# An antibody against a DUF960 protein, substitution by substitution

The surface our binder covers runs from a loop and a short strand into a helical region, mixing charged and hydrophobic side chains. It belongs to a DUF960 domain-containing protein from Mycoplasmatota.

Here is the target: MMKHKCTFSRSTRYLTRGISETVPLEIQIFMWSEIDKVVVAEQVDYLQVFEFKVKENHIEIEHRQEDPAYKKVHKVKKLNDYISLDQIKVFVIDDIDHSTMLLSSEY

And here is the starting antibody Fv: VH: EVQLVESGGGVVQPGRSLRLSCAASGFTFSKRGMHWVRQAPGRGLEWVAVISHDGSEKHYVDSVKGRFTISRDNSKNTLYLQMNSLRAEDTAVYFCASQGQYNPYYLEYWGQGTLVTVSS VL: DIQMTQSPSSLSASVGDRVTITCRASQSVEYLLNWYQQKPGKAPNLLIFAIDLHVSGVPSRFSGSGSGTEFTLTISSLQPEDFAAYYCLQSLGYPWTFGQGTRLEIK

Co-folded model of the target and the binder:
Amino acid sequence: MMKHKCTFSRSTRYLTRGISETVPLEIQIFMWSEIDKVVVAEQVDYLQVFEFKVKENHIEIEHRQEDPAYKKVHKVKKLNDYISLDQIKVFVIDDIDHSTMLLSSEY
Amino acid sequence: EVQLVESGGGVVQPGRSLRLSCAASGFTFSKRGMHWVRQAPGRGLEWVAVISHDGSEKHYVDSVKGRFTISRDNSKNTLYLQMNSLRAEDTAVYFCASQGQYNPYYLEYWGQGTLVTVSS
Amino acid sequence: DIQMTQSPSSLSASVGDRVTITCRASQSVEYLLNWYQQKPGKAPNLLIFAIDLHVSGVPSRFSGSGSGTEFTLTISSLQPEDFAAYYCLQSLGYPWTFGQGTRLEIK
């Protein structure tokens, strides 16, 4: 059975209202750029997960996928408007002809 | 159900003043930067001014500096543009627009505009 | 100030055609390049932001691309409702600046 071919094509990227109301644009761009790296490596799952933990001086962003297993934790310098991200989980889902970034609460 | 409704446009002679208002509803006005954008008849869009969500920061296009003042009243969910020393080249439809709450780099909500005509 | 030069200024095309509109910045605007559609007598609507991210509800036939100082909006299969004016907007620096606009006429 042929595995779904995930491209996360730059020409068909969408995001929900929840993302636009919760996640700063620079963090959105960061998440897409991390997905691009996984796509270039041709080891990409249709579901990408980003999980945020706000710390005293930085934000930890865990990027993961299930198959093939991949996990990377990033430390990002904390800015005042990042407090809204604490304990937020973001999904990015490739649906063949488009992909969507959304809050896990919107799934 | 987001609405931005501009008012206060009209026909005035050069050198006179007008005050535009923009009534906002359907979103949290006090959390968003607000902008004025204008469009002369048959012409393109021109960004005019911005005010931050709390009113602490304001910016203007050079052609209106010293003549126009952007302001807001968060208790009334209203944006204002005071236009003094009006010139013929200020003739345009004036739109108010709201930036995104956490994405302040685009104009998300727009009103339908109010026409300002400056002529003798 | 950052000048935005948009081309063509007007364009006629048939339903089903592929249409490309170009916007050039006088200096890099990074990823802060947005595209708006304005139908006659109406307010502009945001189509695409951050070069290539779609607003919810925007048809997938619209796509953005580019980097640095040169950007394109493409309509892959023109529809009758795409008759409108199109504007790029840079939001990296104040004053924000629009391109001069492209009026798209459907034959």
């Amino acid at each position: 059975m042929m595995k779904h071919k995930c491209t996360f094509s730059r020409s068909t990227r969408y995001l929900t209202r929840g993302i636009s109301e919760t996640v700063p644009l620079e963090i959105q761009i960061f998440m897409w750029s991390e997905i691009d790296k996984v796509v270039v490596a041709e080891q990409v799952d249709y579901l990408q997960v980003f999980e945020f933990k706000v710390k005293e001086n930085h934000i930890e962003i865990e990027h993961r996928q299930e198959d093939p297993a991949y996990k990377k934790v990033h430390k990002v310098k904390k800015l005042n408007d990042y407090i809204s991200l604490d304990q937020i989980k973001v999904f990015v889902i490739d649906d063949i002809d488009h992909s969507t970034m959304l809050l896990s609460s919107e799934y | 159900e987001v609405q931005l409704v501009e008012s206060g446009g009209g026909v005035v002679q050069p050198g006179r003043s007008l005050r535009l208002s923009c009534a906002a509803s359907g979103f949290t006005f006090s959390k968003r930067g607000m902008h004025w954008v204008r469009q002369a008849p048959g012409r393109g869009l021109e960004w005019v001014a911005v005010i931050s969500h709390d009113g602490s920061e304001k910016h203007y296009v050079d052609s209106v500096k010293g003549r126009f003042t952007i302001s807001r009243d968060n208790s009334k969910n209203t944006l204002y543009l005071q236009m003094n020393s009006l010139r013929a080249e200020d003739t345009a439809v004036y739109f108010c627009a709201s930036q995104g709450q956490y994405n302040p780099y685009y104009l998300e909500y727009w009103g339908q505009g109010t026409l300002v005509t400056v002529s003798s | 100030d950052i000048q935005m030069t948009q081309s063509p200024s007007s364009l006629s095309a048939s339903v089903g055609d592929r249409v490309t509109i170009t916007c050039r910045a006088s200096q890099s605007v990074e990823y802060l390049l947005n595209w708006y559609q304005q139908k006659p007598g109406k307010a502009p609507n945001l189509l695409i932001f951050a070069i290539d991210l779609h607003v919810s509800g925007v048809p997938s036939r619209f796509s953005g691309s580019g980097s640095g100082t040169e950007f394109t909006l493409t309509i892959s299969s023109l529809q009758p409702e795409d008759f409108a004016a199109y504007y790029c907007l840079q939001s990296l620096g104040y004053p924000w600046t629009f391109g001069q606009g492209t009026r798209l006429e459907i034959k």

Numbering runs sequentially along each chain, not by an antibody scheme. Every structure and every change in binding we discuss is a computational prediction, not an observation.

At the outset, the heavy-chain CDR-H3 loop meets the target between Ser20 and Gln28. The light-chain CDR-L2 and nearby framework follow the target from Arg10 to Leu15, and both chains touch its Leu25. This is our first running best, and each design is built from, and compared with, the running best of the moment.

## Heavy-chain Phe102 and light-chain Ile53

We begin with phenylalanine in place of heavy-chain Tyr102, which rests on the target's Glu21 and Thr22, and isoleucine in place of light-chain Leu53, which lies against its Arg13 and Trp32. The modelled interaction gets much weaker, and we keep neither. No reliable complex emerges, so the missing hydroxyl and the altered branching both remain suspects.

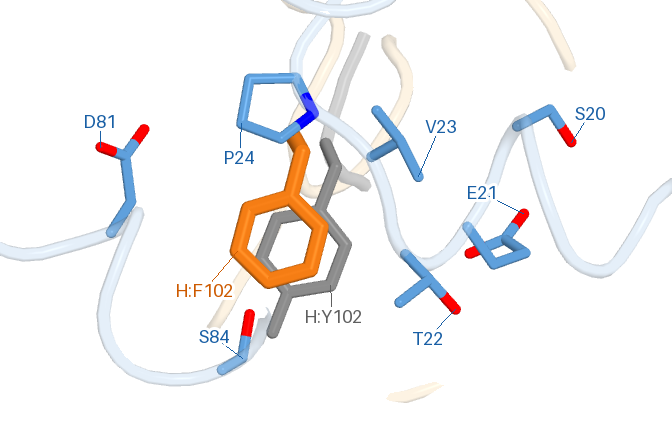
Phenylalanine (orange) in place of heavy-chain Tyr102 (gray), with target residues including Glu21 and Thr22 in blue. Dashes in these pictures mark polar contacts in a single prediction; the description keeps to bonds found in a majority of the models.

## Light-chain Lys54

Now take lysine in place of light-chain His54, a CDR-L2 residue that touches the target's Thr12 and Tyr14 and hydrogen-bonds to its Arg13 backbone. This is predicted to boost binding, and becomes the running best.

Lysine keeps the backbone pairing with the target's Arg13, extends it to Leu15, and hydrogen-bonds to Tyr14 and the Ser11 backbone. Light-chain Leu53 also gains contact with target Leu15. A long, flexible hydrogen-bond donor probably lets the loop settle more closely along the strand.

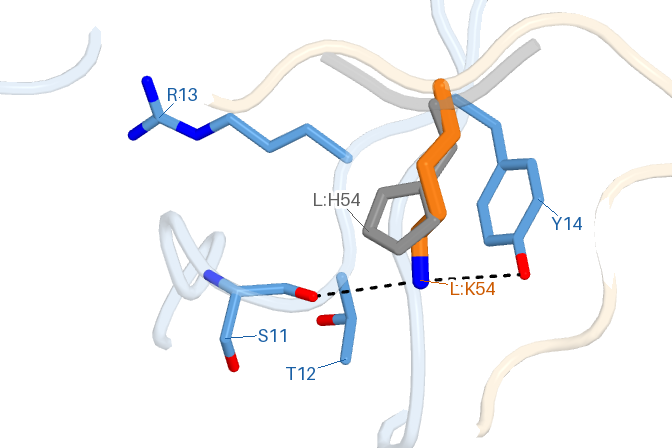
Lysine in place of light-chain His54, beside target residues Ser11 to Tyr14.

## Light-chain Leu49 and Thr54

Light-chain Phe49, in the framework, sits against the target's Leu15 and Leu25. We put leucine in its place, and threonine in place of the strand-binding light-chain Lys54. By the model, this design is far less likely to bind, and it is dropped. Its position is uncertain; threonine may be too short to reach lysine's partners, but that substitution is not isolated.

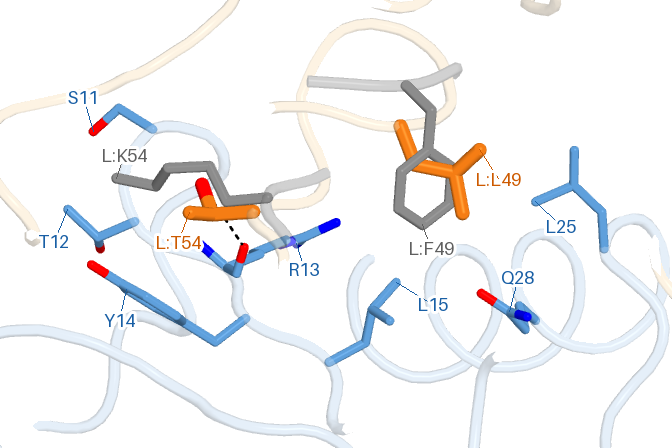
Threonine in place of light-chain Lys54 and leucine in place of light-chain Phe49, near target Tyr14, Leu15 and Leu25.

## Light-chain Ala49 and Ala56

Next comes alanine in place of that same light-chain Phe49, and alanine in place of light-chain Ser56, whose backbone pairs with the target's Leu15. Predicted binding is essentially unchanged, so the running best stays.

Light-chain Ala49 loses steady contact, while the backbone bond at 56 survives, as it needs no particular side chain. Heavy-chain Asn103 gains contact with target Pro24, and heavy-chain Tyr109 a hydrogen bond to target Glu21. The phenyl ring seems dispensable here, though these gains may mask a cost.

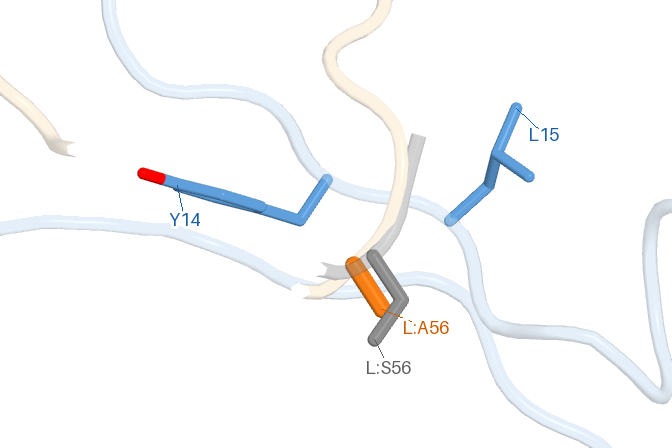
Alanine in place of light-chain Ser56, next to target Tyr14 and Leu15.

## Heavy-chain Leu105 and light-chain Val53

Here we have leucine in place of heavy-chain Tyr105, which leans on the target's Leu25, and valine in place of light-chain Leu53, which touches its Arg13, Leu15 and Trp32. We expect a much weaker binder and discard it. The model cannot place it convincingly. Both side chains shrink, and either could leave a gap in the hydrophobic packing.

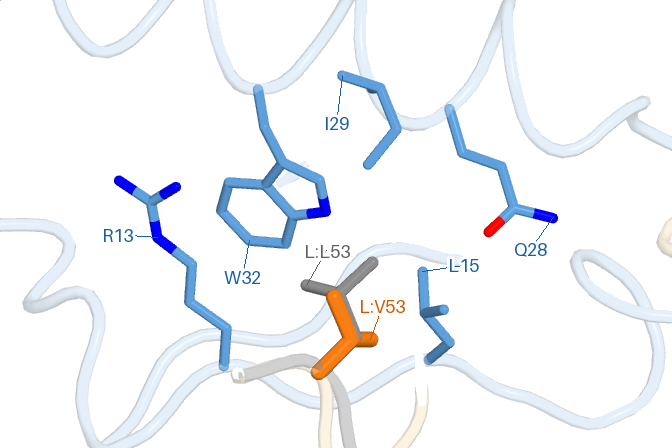
Valine in place of light-chain Leu53, laid onto the earlier pose near target Arg13, Leu15 and Trp32.

## Light-chain Gln52

Consider glutamine in place of light-chain Asp52, which in the running best only grazes the target's Arg10 and Arg13. This is expected neither to help nor to hurt, and is not retained. Glutamine lies against target Arg10, so perhaps a little packing offsets a charge that was doing little.

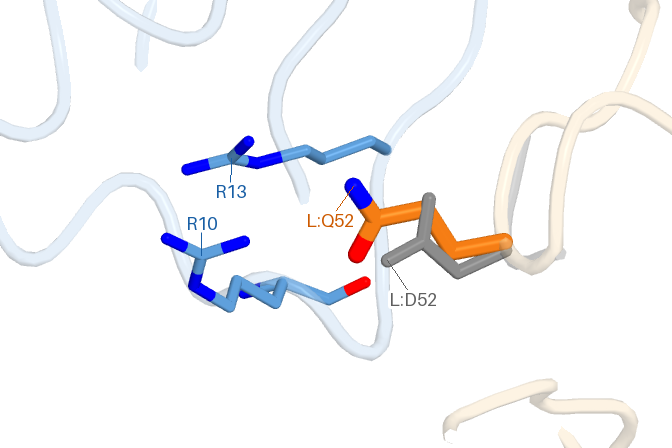
Glutamine in place of light-chain Asp52, facing target Arg10 and Arg13.

## Heavy-chain Thr103

Heavy-chain Asn103 hydrogen-bonds to the target's backbone at Ser20 and Leu25, and also packs against Leu25. Threonine in place of this asparagine is predicted to diminish binding sharply, and we leave it behind. There is no dependable structure to inspect, but threonine's branch, right beside the backbone, may crowd a close-fitting site.

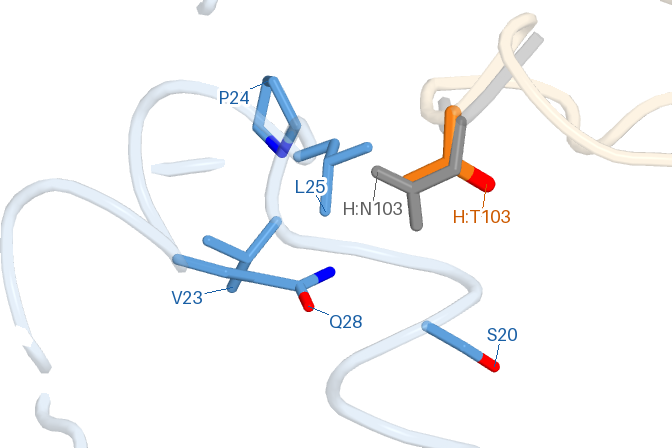
Threonine in place of heavy-chain Asn103, among target Ser20, Leu25 and Gln28.

## Heavy-chain Pro102

What about proline in place of heavy-chain Tyr102, which now spans the target's Glu21, Thr22, Pro24 and Ser84? The modelled interaction becomes far weaker, and tyrosine stays. No clear binding position remains. Proline plausibly covers too little of this surface, and it also restricts the loop's backbone.

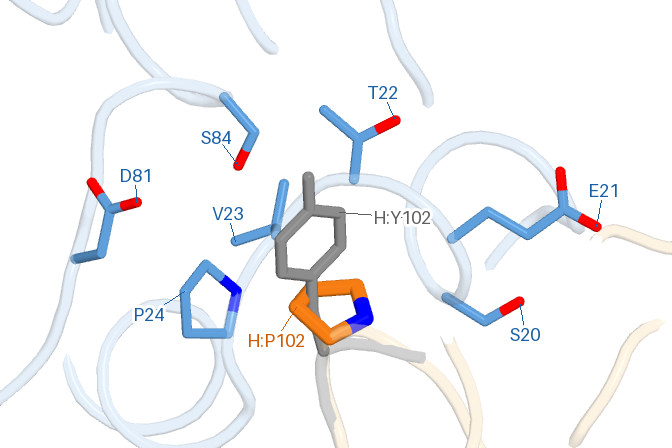
Proline in place of heavy-chain Tyr102, with target Glu21, Thr22, Pro24 and Ser84.

## Light-chain Phe52, His54 and His55

This design has phenylalanine in place of light-chain Asp52, histidine in place of light-chain Lys54, and histidine in place of light-chain Val55. The lysine bonds along the target's strand, while the aspartate brushes its arginines and the valine its Tyr14 and Leu15. The combination is expected to hurt badly and is set aside, with no trustworthy complex. The starting design accommodated histidine at 54, so the bulkier neighbours probably contribute.

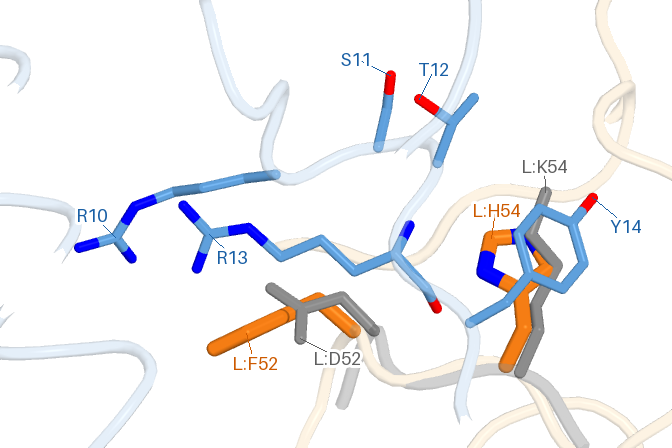
Histidine in place of light-chain Lys54 and phenylalanine in place of light-chain Asp52, along target Arg10 to Tyr14.

## Heavy-chain Pro100 and Ser103

Back in CDR-H3, we try proline in place of heavy-chain Gly100, which has no steady target contact, and serine in place of heavy-chain Asn103, which bonds to the target's Ser20 and Leu25 backbone. The modelled interaction gets stronger, and both enter the running best.

Serine hydrogen-bonds to the backbone of target Val23 and Leu25, still packing on the latter, while proline just reaches target Ser20. An unbranched hydroxyl may fit where threonine did not, and proline may stiffen the loop, but we cannot divide the credit.

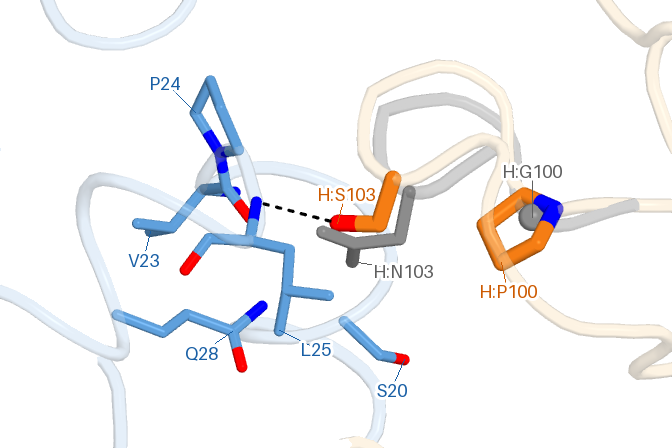
Serine in place of heavy-chain Asn103 and proline in place of heavy-chain Gly100, near target Ser20, Val23 and Leu25.

## Heavy-chain Lys105 and light-chain Ile32

Heavy-chain Tyr105 presses on the target's Leu25, and light-chain Leu32, in CDR-L1, skims it. With lysine in place of the tyrosine and isoleucine in place of the leucine, the design is less likely to bind, by the model, and goes no further. Both new residues keep those contacts, but heavy-chain Ser103 stops packing on target Leu25 and gains a hydrogen bond to target Gln28. The fit around Leu25 may have loosened.

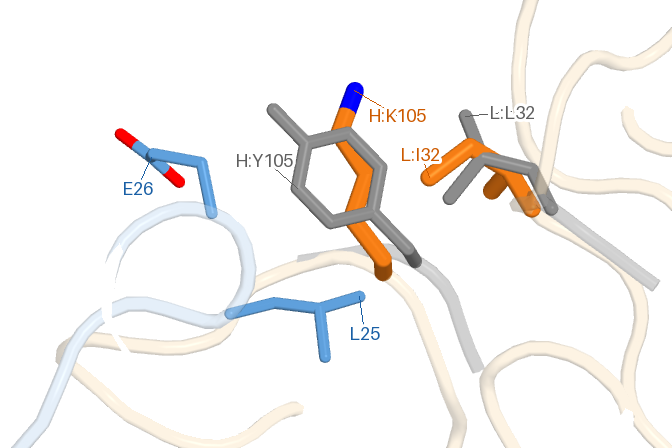
Lysine in place of heavy-chain Tyr105 and isoleucine in place of light-chain Leu32, by target Leu25 and Glu26.

## Heavy-chain Phe103 and Leu105, light-chain Trp56

We put phenylalanine in place of heavy-chain Ser103 and leucine in place of heavy-chain Tyr105, both touching the target's Leu25, plus tryptophan in place of light-chain Ser56, backbone partner of its Leu15. Predicted binding falls steeply, and all are rejected. The complex is too uncertain to read, though large rings could well clash where serines approached the target's backbone.

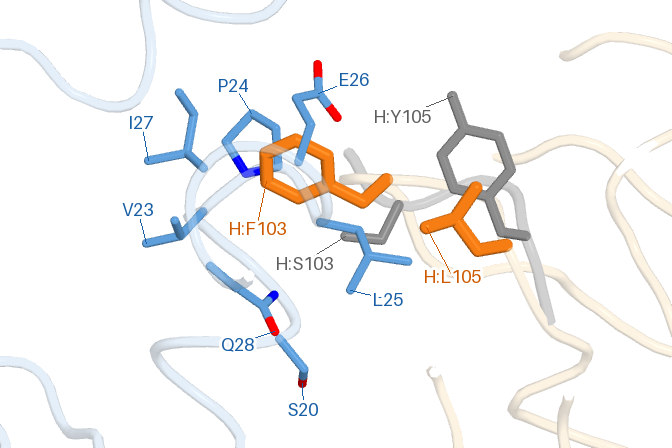
Phenylalanine in place of heavy-chain Ser103 and leucine in place of heavy-chain Tyr105, laid onto the earlier pose around target Leu25.

## Heavy-chain Pro102 and Asn103, light-chain Ala52

Now proline goes in place of heavy-chain Tyr102, whose contacts include the target's Asp81 and Ser84, and asparagine in place of the backbone-binding heavy-chain Ser103. Alanine goes in place of light-chain Asp52, currently salt-bridged to target Arg10. The result is expected to be a far weaker binder, and is not kept.

Proline holds the target's Glu21, Thr22 and Pro24 but misses Asp81 and Ser84. The salt bridge disappears, and heavy-chain Glu108 comes near the like-charged target Glu21. Asparagine adds contacts with target Ser20 and Pro24, apparently too little to compensate. Proline is a likely culprit, given its earlier showing alone.

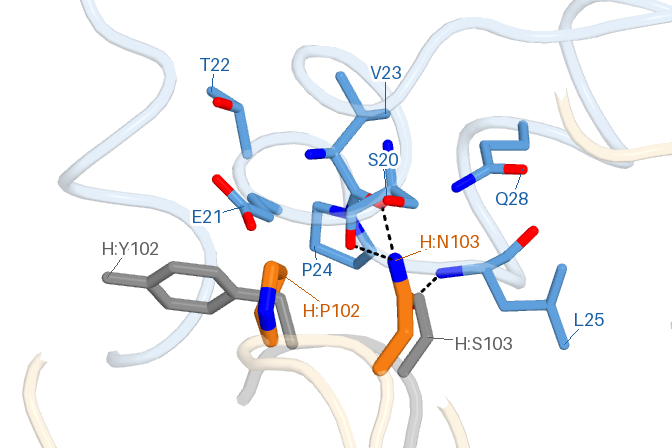
Proline in place of heavy-chain Tyr102 and asparagine in place of heavy-chain Ser103, along target Ser20 to Leu25.

## Light-chain Ile32

Isoleucine in place of light-chain Leu32, at the fringe of the target's Leu25, now comes by itself. It is predicted to diminish binding, so leucine stays. The faint contact persists and does not explain the loss. This substitution could, however, account for the earlier decline alongside heavy-chain Lys105.

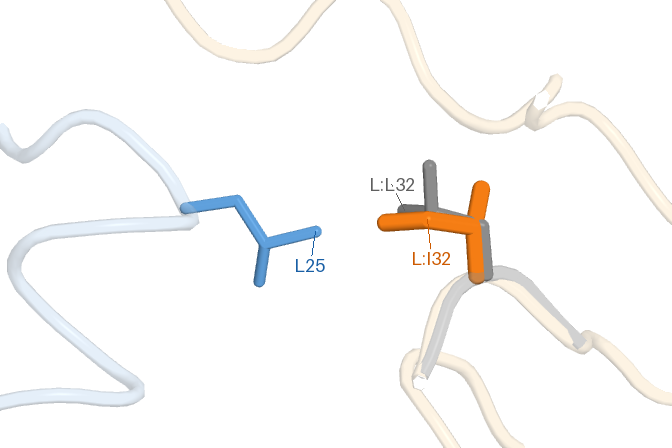
Isoleucine in place of light-chain Leu32, near target Leu25.

## Heavy-chain Arg103

Take arginine in place of heavy-chain Ser103, which bonds to the target's backbone at Val23 and Leu25. The model makes binding much less likely, and we keep serine. No credible complex appears; arginine is probably too large for a niche that accepts serine and asparagine.

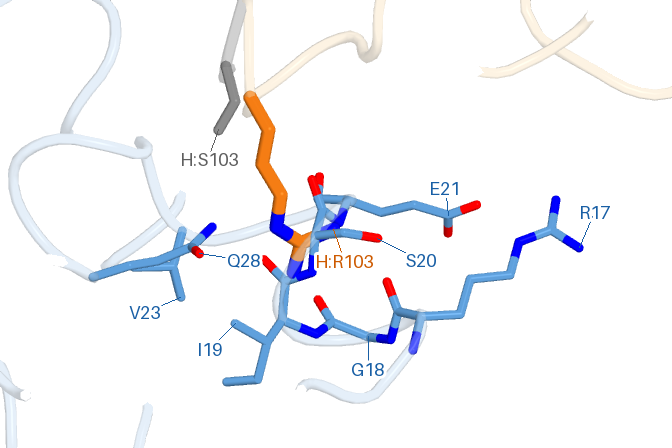
Arginine in place of heavy-chain Ser103, laid onto the earlier pose near target Ser20, Val23 and Gln28.

## Light-chain Leu55

Light-chain Val55 lightly touches the target's Tyr14 and Leu15. Leucine in place of this valine is expected to help, giving a new running best. Its light contacts extend to target Thr16 and Ser20, and light-chain Ser56 gains another hydrogen bond to the target's Leu15 backbone. The longer side chain may seat the loop better against the strand.

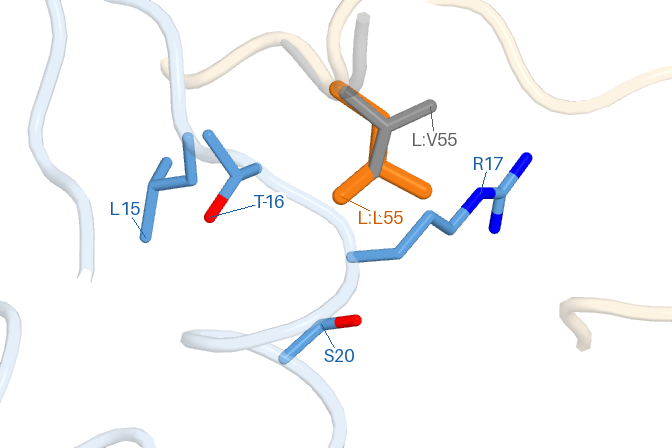
Leucine in place of light-chain Val55, beside target Leu15, Thr16 and Ser20.

## Heavy-chain Asp108, light-chain Glu52 and Ser93

Here aspartate stands in place of heavy-chain Glu108, which grazes the target's Ser20, and glutamate in place of light-chain Asp52, salt-bridged to its Arg10. We also have serine in place of light-chain Gly93, a CDR-L3 residue without steady contact. Together they strengthen the modelled interaction, and all join the running best.

The longer glutamate bridges both target Arg10 and Arg13. The aspartate pairs with target Arg17, despite sitting near the like-charged Glu21, and heavy-chain Tyr109 now packs on that arginine. Serine makes no steady contact. Better charge pairing is the likely explanation, though no substitution is isolated.

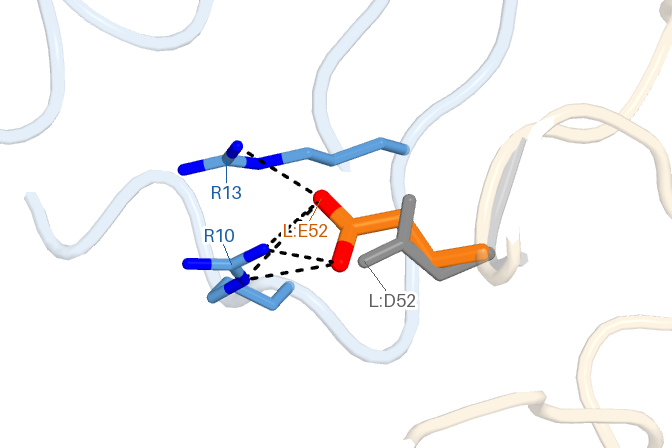
Glutamate in place of light-chain Asp52, with target Arg10 and Arg13.

## Light-chain Met49, Asp52 and Phe54

We try methionine in place of light-chain Phe49, against the target's Leu15 and Leu25; aspartate in place of light-chain Glu52, between its arginines; and phenylalanine in place of light-chain Lys54, along its strand. This is predicted to diminish binding greatly, and the running best stands.

Methionine loses target Leu25, and aspartate bridges only target Arg10. Phenylalanine keeps the backbone pairing and Tyr14 packing but cannot hydrogen-bond to target Ser11. Light-chain Ser63 also leaves Ser11, and heavy-chain Tyr102 loses a backbone bond to target Leu25. These losses probably add up, outweighing the relief of heavy-chain Arg32 leaving the like-charged target Arg17.

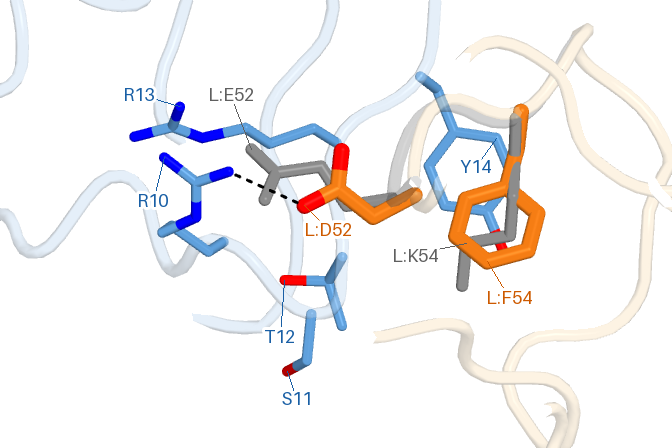
Phenylalanine in place of light-chain Lys54 and aspartate in place of light-chain Glu52, along target Arg10 to Tyr14.

## What this target wants

The overall best carries heavy-chain Pro100, Ser103 and Asp108 with light-chain Glu52, Lys54, Leu55 and Ser93. It is expected to be a far stronger binder than the start, with a confidently modelled interface.

Its sequence is: VH: EVQLVESGGGVVQPGRSLRLSCAASGFTFSKRGMHWVRQAPGRGLEWVAVISHDGSEKHYVDSVKGRFTISRDNSKNTLYLQMNSLRAEDTAVYFCASQPQYSPYYLDYWGQGTLVTVSS VL: DIQMTQSPSSLSASVGDRVTITCRASQSVEYLLNWYQQKPGKAPNLLIFAIELKLSGVPSRFSGSGSGTEFTLTISSLQPEDFAAYYCLQSLSYPWTFGQGTRLEIK

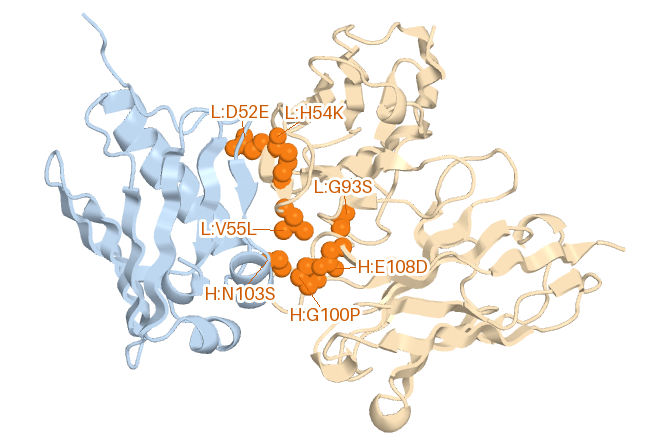
The whole final complex, with the target pale blue, the binder pale orange and side chains that differ from the start as orange spheres.

Along the target's strand, the predictions favor backbone pairing through light-chain 54 and 56, with lysine at 54 to reach the target's Ser11 and leucine at 55. Leucine at light-chain 53 covers target Leu15 and Trp32, although its replacements were never tested alone. Acidic side chains at light-chain 52 and heavy-chain 108 appear to suit the target's Arg10, Arg13 and Arg17.

Around the target's Leu25, they favor a broad tyrosine at heavy-chain 102 and a small polar residue at heavy-chain 103, best seen as serine accompanied by proline at 100. Heavy-chain Tyr105 and light-chain Tyr31, Phe49 and Ala50 complete the packing, though the ring at 49 seems negotiable.

The predictions argue against proline at heavy-chain 102, threonine or bulky residues at heavy-chain 103, and isoleucine at light-chain 32. Near this target's backbone, even a modest change in side-chain shape can cost much of the predicted binding.